# Substitutions in a minibinder against an Actinomadura peptidase domain

The surface our binder covers is largely helical, with a stretch of N-terminal loop and a mix of aromatic, aliphatic and charged side chains. It belongs to the peptidase M15A C-terminal domain-containing protein of Actinomadura sp. WMMB 499.

Here is the target, possibly one domain of that protein: MRLEHEFVTNVLRSRDIEWRSTGNCSDREKPTCTSFSGLRWTTLEGLLRFADESGCRIVVTGGTERGHAPGPHSHYNGYKIDIAPNRCVDGEIEGYDREGVRGDGAKLYRSPQGGLYARESDHWDITYT

And here is our 82-residue starting minibinder: DQEEITKVLKEFMSEDDQKLLKKYLKAYRKIEKELAAGAKTATKTFTFKGKTYTLTLESDPSDTEDQYFNKMLAQFFKALNQ

Structure prediction before any mutation:
């Protein structure tokens, strides 16, 4: 199921999950925006479970907008969410199973629920499939 | 699957929020019948714990059943956030 932006933002708000964009916008076709249009249900579910289990403050910095790497399990196809790093988030994810290092040097962690967490320079790139 | 989504969402809700969602779902099913009967818009108003809530859906030939359901949920969560 593909979700609508307003639905996702209402769910995030009800769970005290923040989101932000460099351009202060939500247009999916603009890489400076943060959009949830076309987000898959399983991706939202994975984020909600992570937030609940960790108890951390969550700030989403990337969704389905253009400007991310292409591919079948891409941001644009609704499989990925970016969140800001912080001490709580980092500590929670770094306790997951280490799954090596991606070709660009990002450390990879796998959650018990099967989510893949990649540590990039200024965020966690999270994939739910 | 609307039932599966509802089940998962309830895991993150208080008992009172789950009861409010039940009232939204009841209103939604009545609205579905009115739209299927040819209404261009349908509104249901109900009360819960002393507050008045309104669900309004408009007929849109481009909307699937899941899109109507998602629009109902969006109004529910908007009400929770006020």
């Amino acid at each position: 199921m593909r979700l609508e932006h307003e639905f996702v933002t209402n769910v995030l708000r009800s769970r005290d999950i923040e989101w932000r964009s460099t351009g202060n916008c939500s247009d999916r076709e603009k890489p400076t925006c943060t959009s949830f249009s076309g987000l898959r249900w399983t991706t939202l579910e994975g984020l909600l479970r992570f937030a609940d289990e960790s108890g951390c403050r969550i700030v989403v910095t990337g969704g389905t907008e253009r400007g991310h790497a292409p591919g079948p399990h891409s941001h644009y196809n609704g499989y990925k969410i970016d969140i800001a790093p912080n001490r709580c988030v980092d500590g929670e994810i770094e306790g997951y199973d280490r799954e090596g290092v991606r070709g660009d040097g990002a450390k990879l962690y796998r959650s018990p629920q099967g989510g893949l967490y990649a540590r990039e320079s200024d965020h966690w790139d999270i994939t739910y499939t | 699957d609307q039932e599966e989504i509802t089940k998962v969402l309830k895991e993150f809700m208080s008992e009172d929020d789950q009861k409010l969602l039940k009232k939204y779902l009841k209103a939604y099913r009545k609205i579905e019948k009115e739209l299927a009967a040819g209404a261009k818009t349908a509104t249901k108003t109900f009360t819960f714990k002393g507050k008045t809530y309104t669900l309004t859906l408009e007929s849109d030939p481009s909307d699937t059943e899941d899109q109507y359901f998602n629009k109902m949920l969006a109004q529910f969560f908007k009400a929770l956030n006020q």

The binder meets the target with its first and third helices. All structures and outcomes here are computed, not measured, and real binding may differ. Each mutant is built on and compared with the best design so far, which we call the template. Substitutions are always in the binder.

1. We begin in helix 1 with I5F, where Ile5 rests against the target's Met1 and Trp41. The mutant ranks about the same, so the template stays. Its placement on the target is uncertain, and we cannot say what the ring touches.

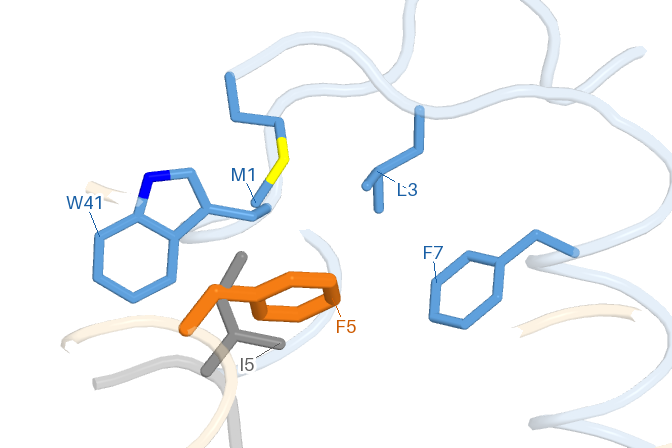
I5F near target Met1, Leu3, Phe7 and Trp41, with the old side chain gray, the new one orange and target residues blue. Throughout, dashed lines are the polar contacts of just the one model drawn; the discussion ignores those that don't recur across predictions.

2. I5M replaces the same isoleucine beside target Met1 and Trp41. Predicted affinity is higher, and this becomes the template. Met5 keeps both partners, while binder Lys71 gains contact with target Glu4. A flexible, unbranched chain may settle more comfortably on this hydrophobic patch.

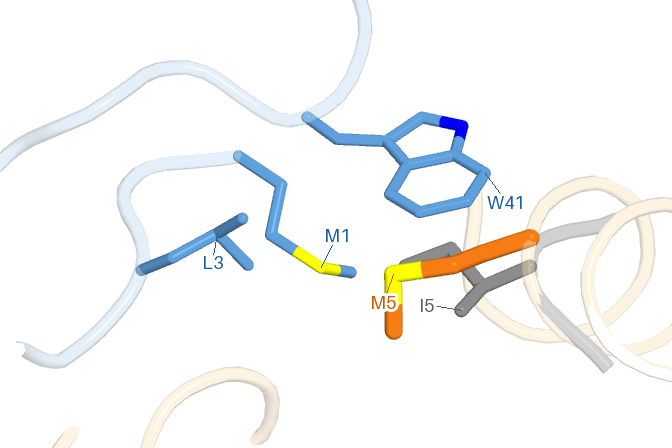
I5M with target Met1, Leu3 and Trp41.

3. E11K and F12M come together in helix 1. Glu11 forms a salt bridge with target Arg49, and Phe12 lies against target Arg15, Leu48, Arg49 and Asp52. The pair ranks worse, with no reliable binding geometry. Charge repulsion or loss of the ring could be responsible.

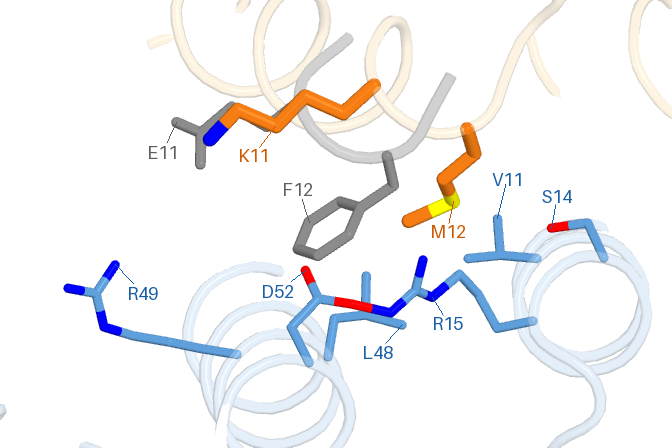
E11K and F12M with target Val11, Ser14, Arg15, Leu48, Arg49 and Asp52.

4. In helix 3, L73D replaces a leucine touching target Phe7. The mutant comes out far behind in the prediction and cannot be placed with confidence. Burying a carboxylate against an aromatic ring is probably costly.

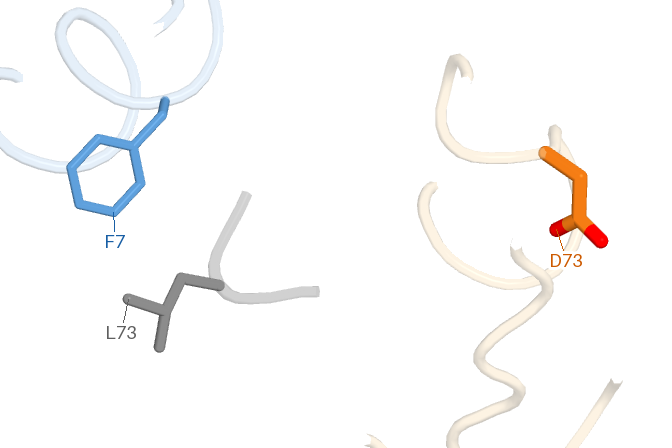
L73D, overlaid on the template's pose, beside target Phe7.

5. D63Y changes a loop aspartate that has no steady contact with the target. It is predicted to boost binding greatly, and we carry it forward. Tyr63 has no steady partner either, but binder Gln2, Leu9 and Asn70 now reach target Met1, Phe7 and Leu3, respectively, while binder Ala74 loses a backbone hydrogen bond to target Asn10. The benefit seems indirect, perhaps through how the helices sit.

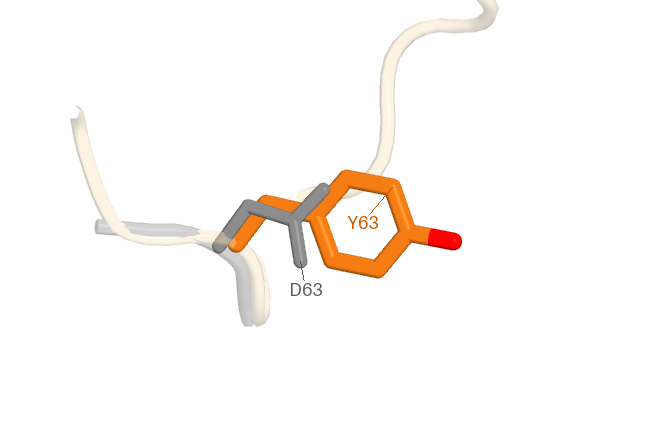
D63Y, with no target residue close enough to draw.

6. E11F replaces the glutamate paired with target Arg49. Predicted affinity is much lower. Phe11 only grazes target Asp52, and the three contacts that arrived with Tyr63 disappear. A ring apparently cannot make up for the lost salt bridge.

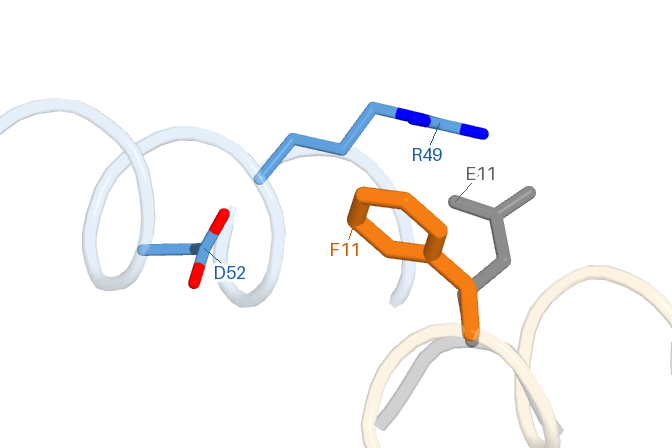
E11F with target Arg49 and Asp52.

7. M5I restores isoleucine where Met5 now touches target Met1, Phe7 and Trp41. This mutant ranks far worse. Ile5 keeps only Trp41, and the contacts gained with Tyr63 go, although binder Asn70 adds a hydrogen bond to the backbone of target Arg2. Methionine's reach probably matters.

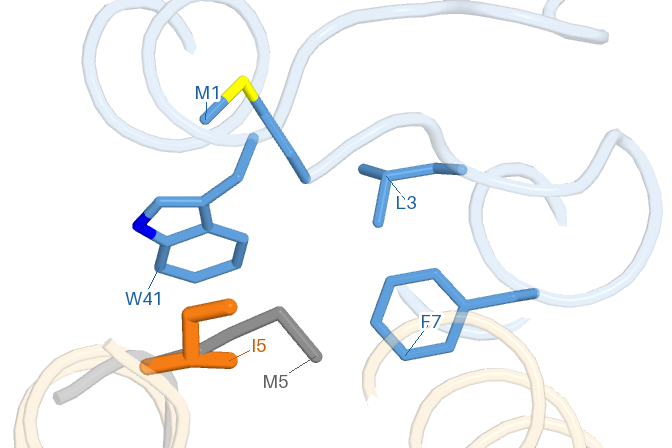
M5I with target Met1, Leu3, Phe7 and Trp41.

8. A74H enlarges a helix 3 alanine lying against target Glu6 and Phe7. It underperforms in silico. His74 touches target Glu6 and hydrogen-bonds to target Asn10 but leaves Phe7, and the contacts gained with Tyr63 are lost. The added bulk may nudge the binder out of position.

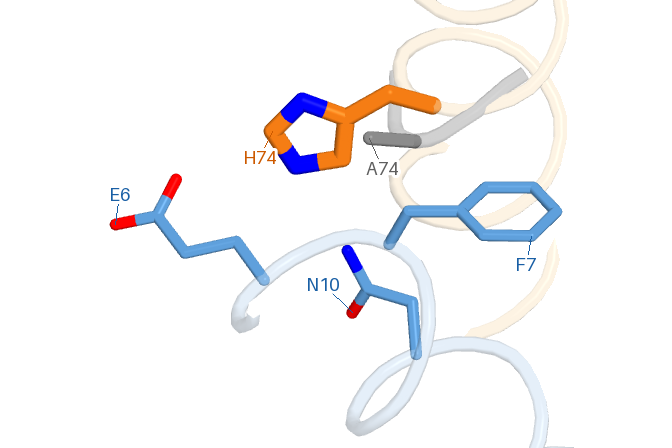
A74H with target Glu6, Phe7 and Asn10.

9. Next we pair D1F with N70L. The terminal Asp1 just brushes target Met1; Asn70, in helix 3, touches target Leu3, Glu4 and Phe7 and hydrogen-bonds to Glu4's backbone. Together they are predicted to diminish binding sharply. Phe1 meets target Met1 and Trp41, and Leu70 meets target Met1 and Leu3, but binder Gln2 and Met5 lose Met1. Crowding there, or the missing hydrogen bond, may explain it.

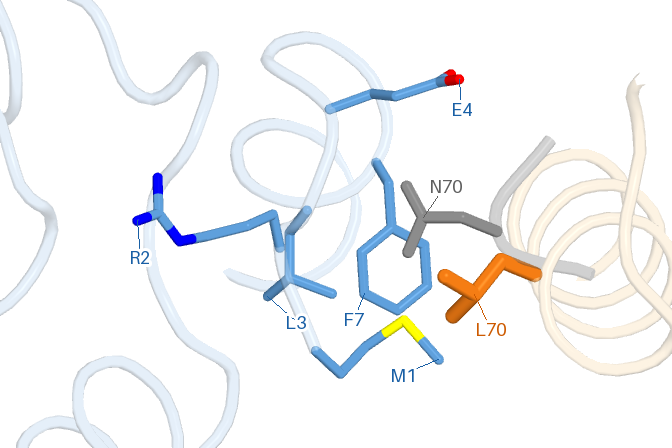
N70L with target Met1, Arg2, Leu3, Glu4 and Phe7.

10. L9A and L73Y alter two leucines that share target Phe7, with Leu9 in helix 1 also touching target Trp41. The mutant ranks far worse, and no dependable pose emerges. Alanine might leave a gap and tyrosine might crowd the site, but this pair cannot separate them.

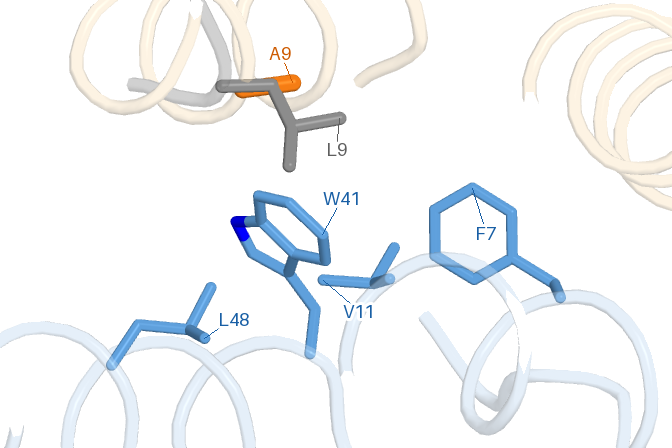
L9A with target Phe7, Val11, Trp41 and Leu48.

11. F77H changes a helix 3 ring that spans target Phe7, Asn10, Val11 and Ser14. Predicted affinity is far lower, and the arrangement of the complex is uncertain. Histidine is probably too polar and small for this partly hydrophobic spot.

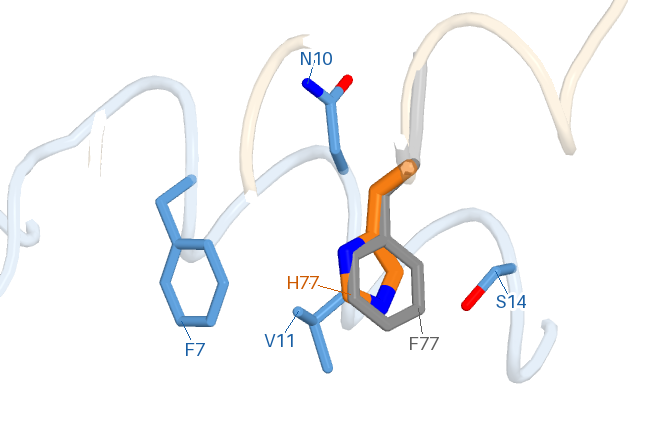
F77H with target Phe7, Asn10, Val11 and Ser14.

12. With F12A we replace a residue that touches target Arg15, Leu48 and Asp52 and makes a backbone hydrogen bond to Arg15. The mutant underperforms badly in silico. Ala12 retains only packing against Arg15, and binder Glu4 ends up near the like-charged target Glu45. The ring likely helps seat helix 1.

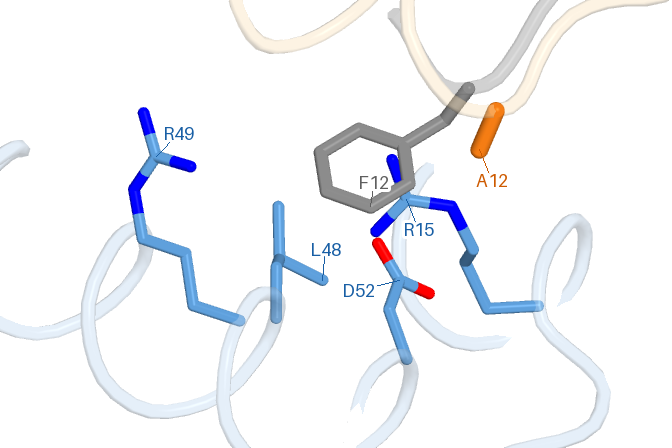
F12A with target Arg15, Leu48, Arg49 and Asp52.

13. E11D and N70D change the binder's partners for target Arg49 and the target Glu4 backbone, respectively. They come out far behind in the prediction, without a trustworthy pose. Asp11 may be too short for the salt bridge, or Asp70 may repel target Glu4.

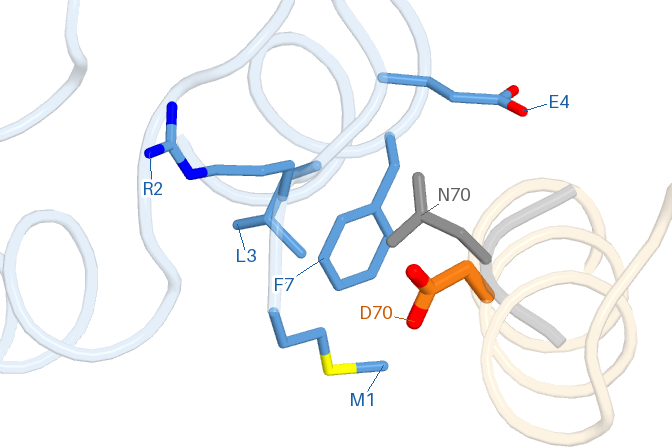
N70D with target Met1, Arg2, Leu3, Glu4 and Phe7.

14. Now L9A comes alone, at the leucine touching target Phe7 and Trp41. It ranks far worse, and its pose is unresolved. So this substitution is damaging even without L73Y, presumably because a methyl group cannot fill the space by those rings.

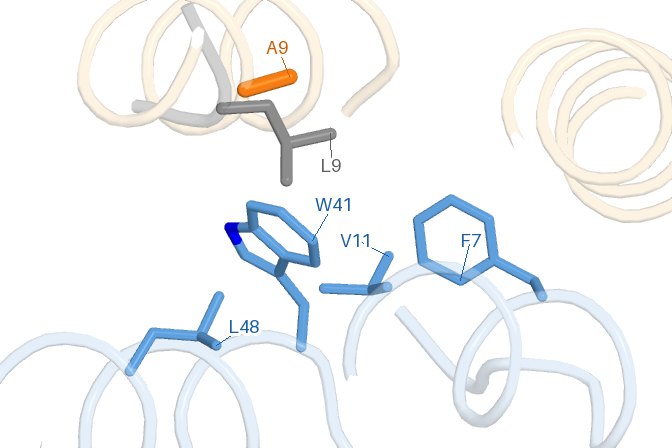
L9A with target Phe7, Val11, Trp41 and Leu48.

15. K71Y replaces a helix 3 lysine that lies along target Glu4 and forms a salt bridge with it. Predicted affinity is lower. Tyr71 touches and hydrogen-bonds to that glutamate, while binder Asn81 loses its hydrogen bond to target Asn10. A neutral donor seems a poorer partner than a positive charge.

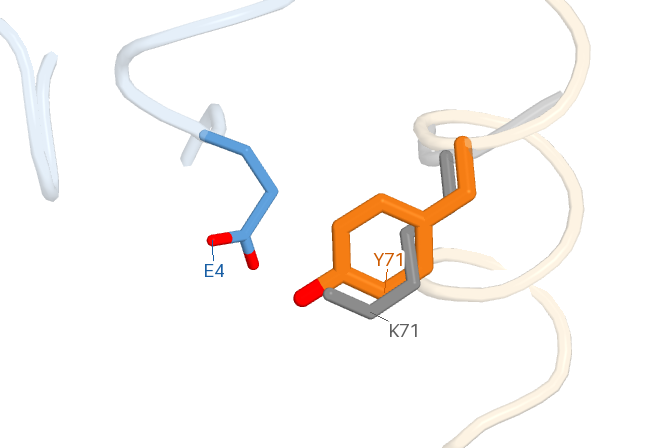
K71Y with target Glu4.

16. F77W returns to the phenylalanine covering target Phe7, Asn10, Val11 and Ser14. It is predicted to diminish binding greatly. Trp77 keeps all but Ser14, and binder Asn70 and Asn81 each lose a hydrogen bond. The larger ring may displace helix 3.

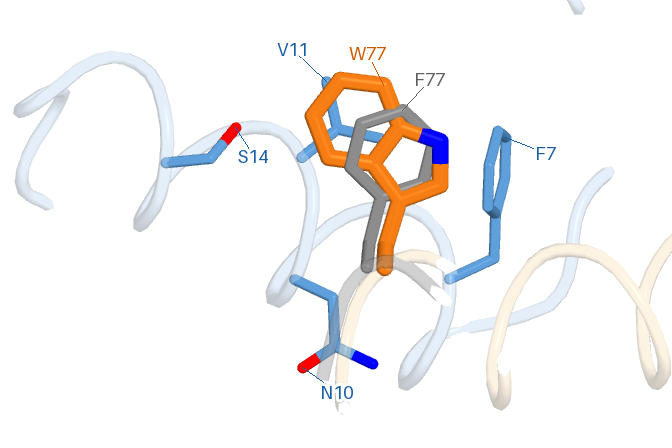
F77W with target Phe7, Asn10, Val11 and Ser14.

17. Q67S and K71R sit in helix 3 near target Glu4, which Gln67 skims and Lys71 holds in a salt bridge. This mutant outperforms the template in silico, and we keep both substitutions. Ser67 and Arg71 make the same contacts as before, leaving the gain unexplained and neither substitution with sole credit.

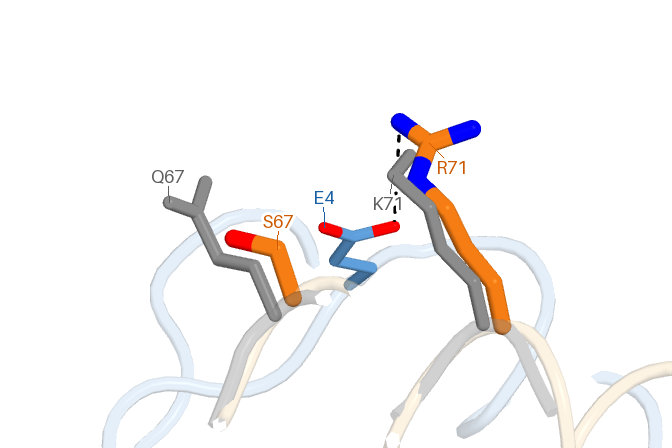
Q67S and K71R with target Glu4.

18. F76T changes a helix 3 residue with no lasting target contact. It ranks better and becomes the template. Thr76 also stays off the target, but binder Met5 reaches target Leu3, binder Phe69 meets target Met1, and binder Asn70 hydrogen-bonds to the backbone of target Arg2. Binder Asn81 loses its bond to target Asn10. Repacking within the binder may be the cause.

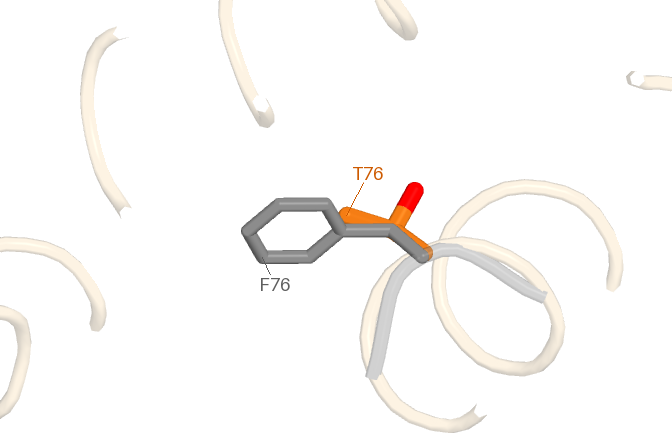
F76T, with no target residue close enough to draw.

19. S67A and F77T replace the serine grazing target Glu4 and the ring over target Phe7, Asn10, Val11 and Ser14. Predicted affinity is much lower. Ala67 remains peripheral, and Thr77 hydrogen-bonds to Asn10 but loses Val11 and Ser14. The missing ring is the likelier cause, though it is not isolated here.

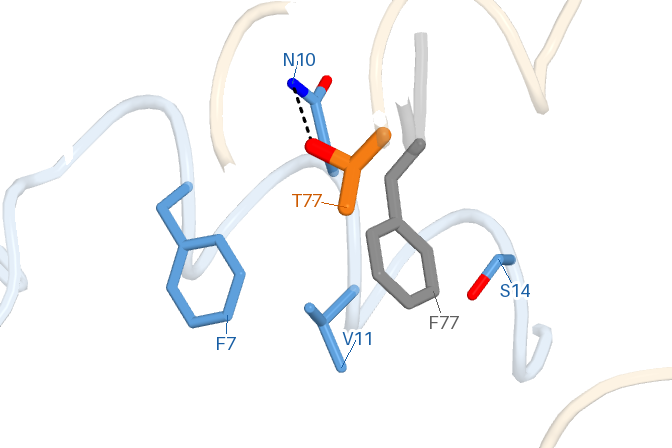
F77T with target Phe7, Asn10, Val11 and Ser14.

The best design is mutant 18, which carries I5M, D63Y, Q67S, K71R and F76T. It ranks far better than the start, with a confidently predicted interface.

Here is its sequence: DQEEMTKVLKEFMSEDDQKLLKKYLKAYRKIEKELAAGAKTATKTFTFKGKTYTLTLESDPSYTEDSYFNRMLAQTFKALNQ

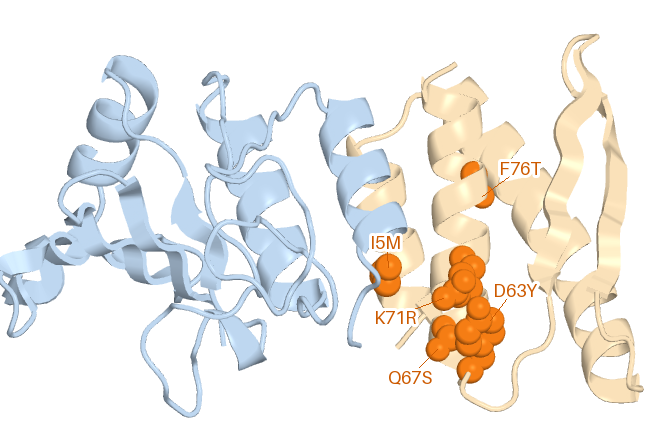
The final complex, with the target pale blue, the binder pale orange and side chains that differ from the start as orange spheres.

So what does this target want? The predictions favor well-fitted hydrophobic side chains around its Met1, Phe7 and Trp41: methionine at binder position 5, leucines at 9 and 73, a small alanine at 74, and phenylalanine at 77. A second binder ring, Phe12, covers target Arg15 and Leu48.

Around that core, they favor glutamate at binder position 11 for target Arg49 and a positive side chain at 71 for target Glu4. Binder Asn70 and Asn81 supply hydrogen bonds to the target backbone, though neither is tested alone. Away from the interface, binder Tyr63 and Thr76 improve predicted binding, apparently indirectly.

The predictions disfavor placing charge against target Phe7, trimming binder Leu9 or Phe12, enlarging binder Ala74, swapping binder Phe77 for a larger or more polar ring, and giving up either salt bridge.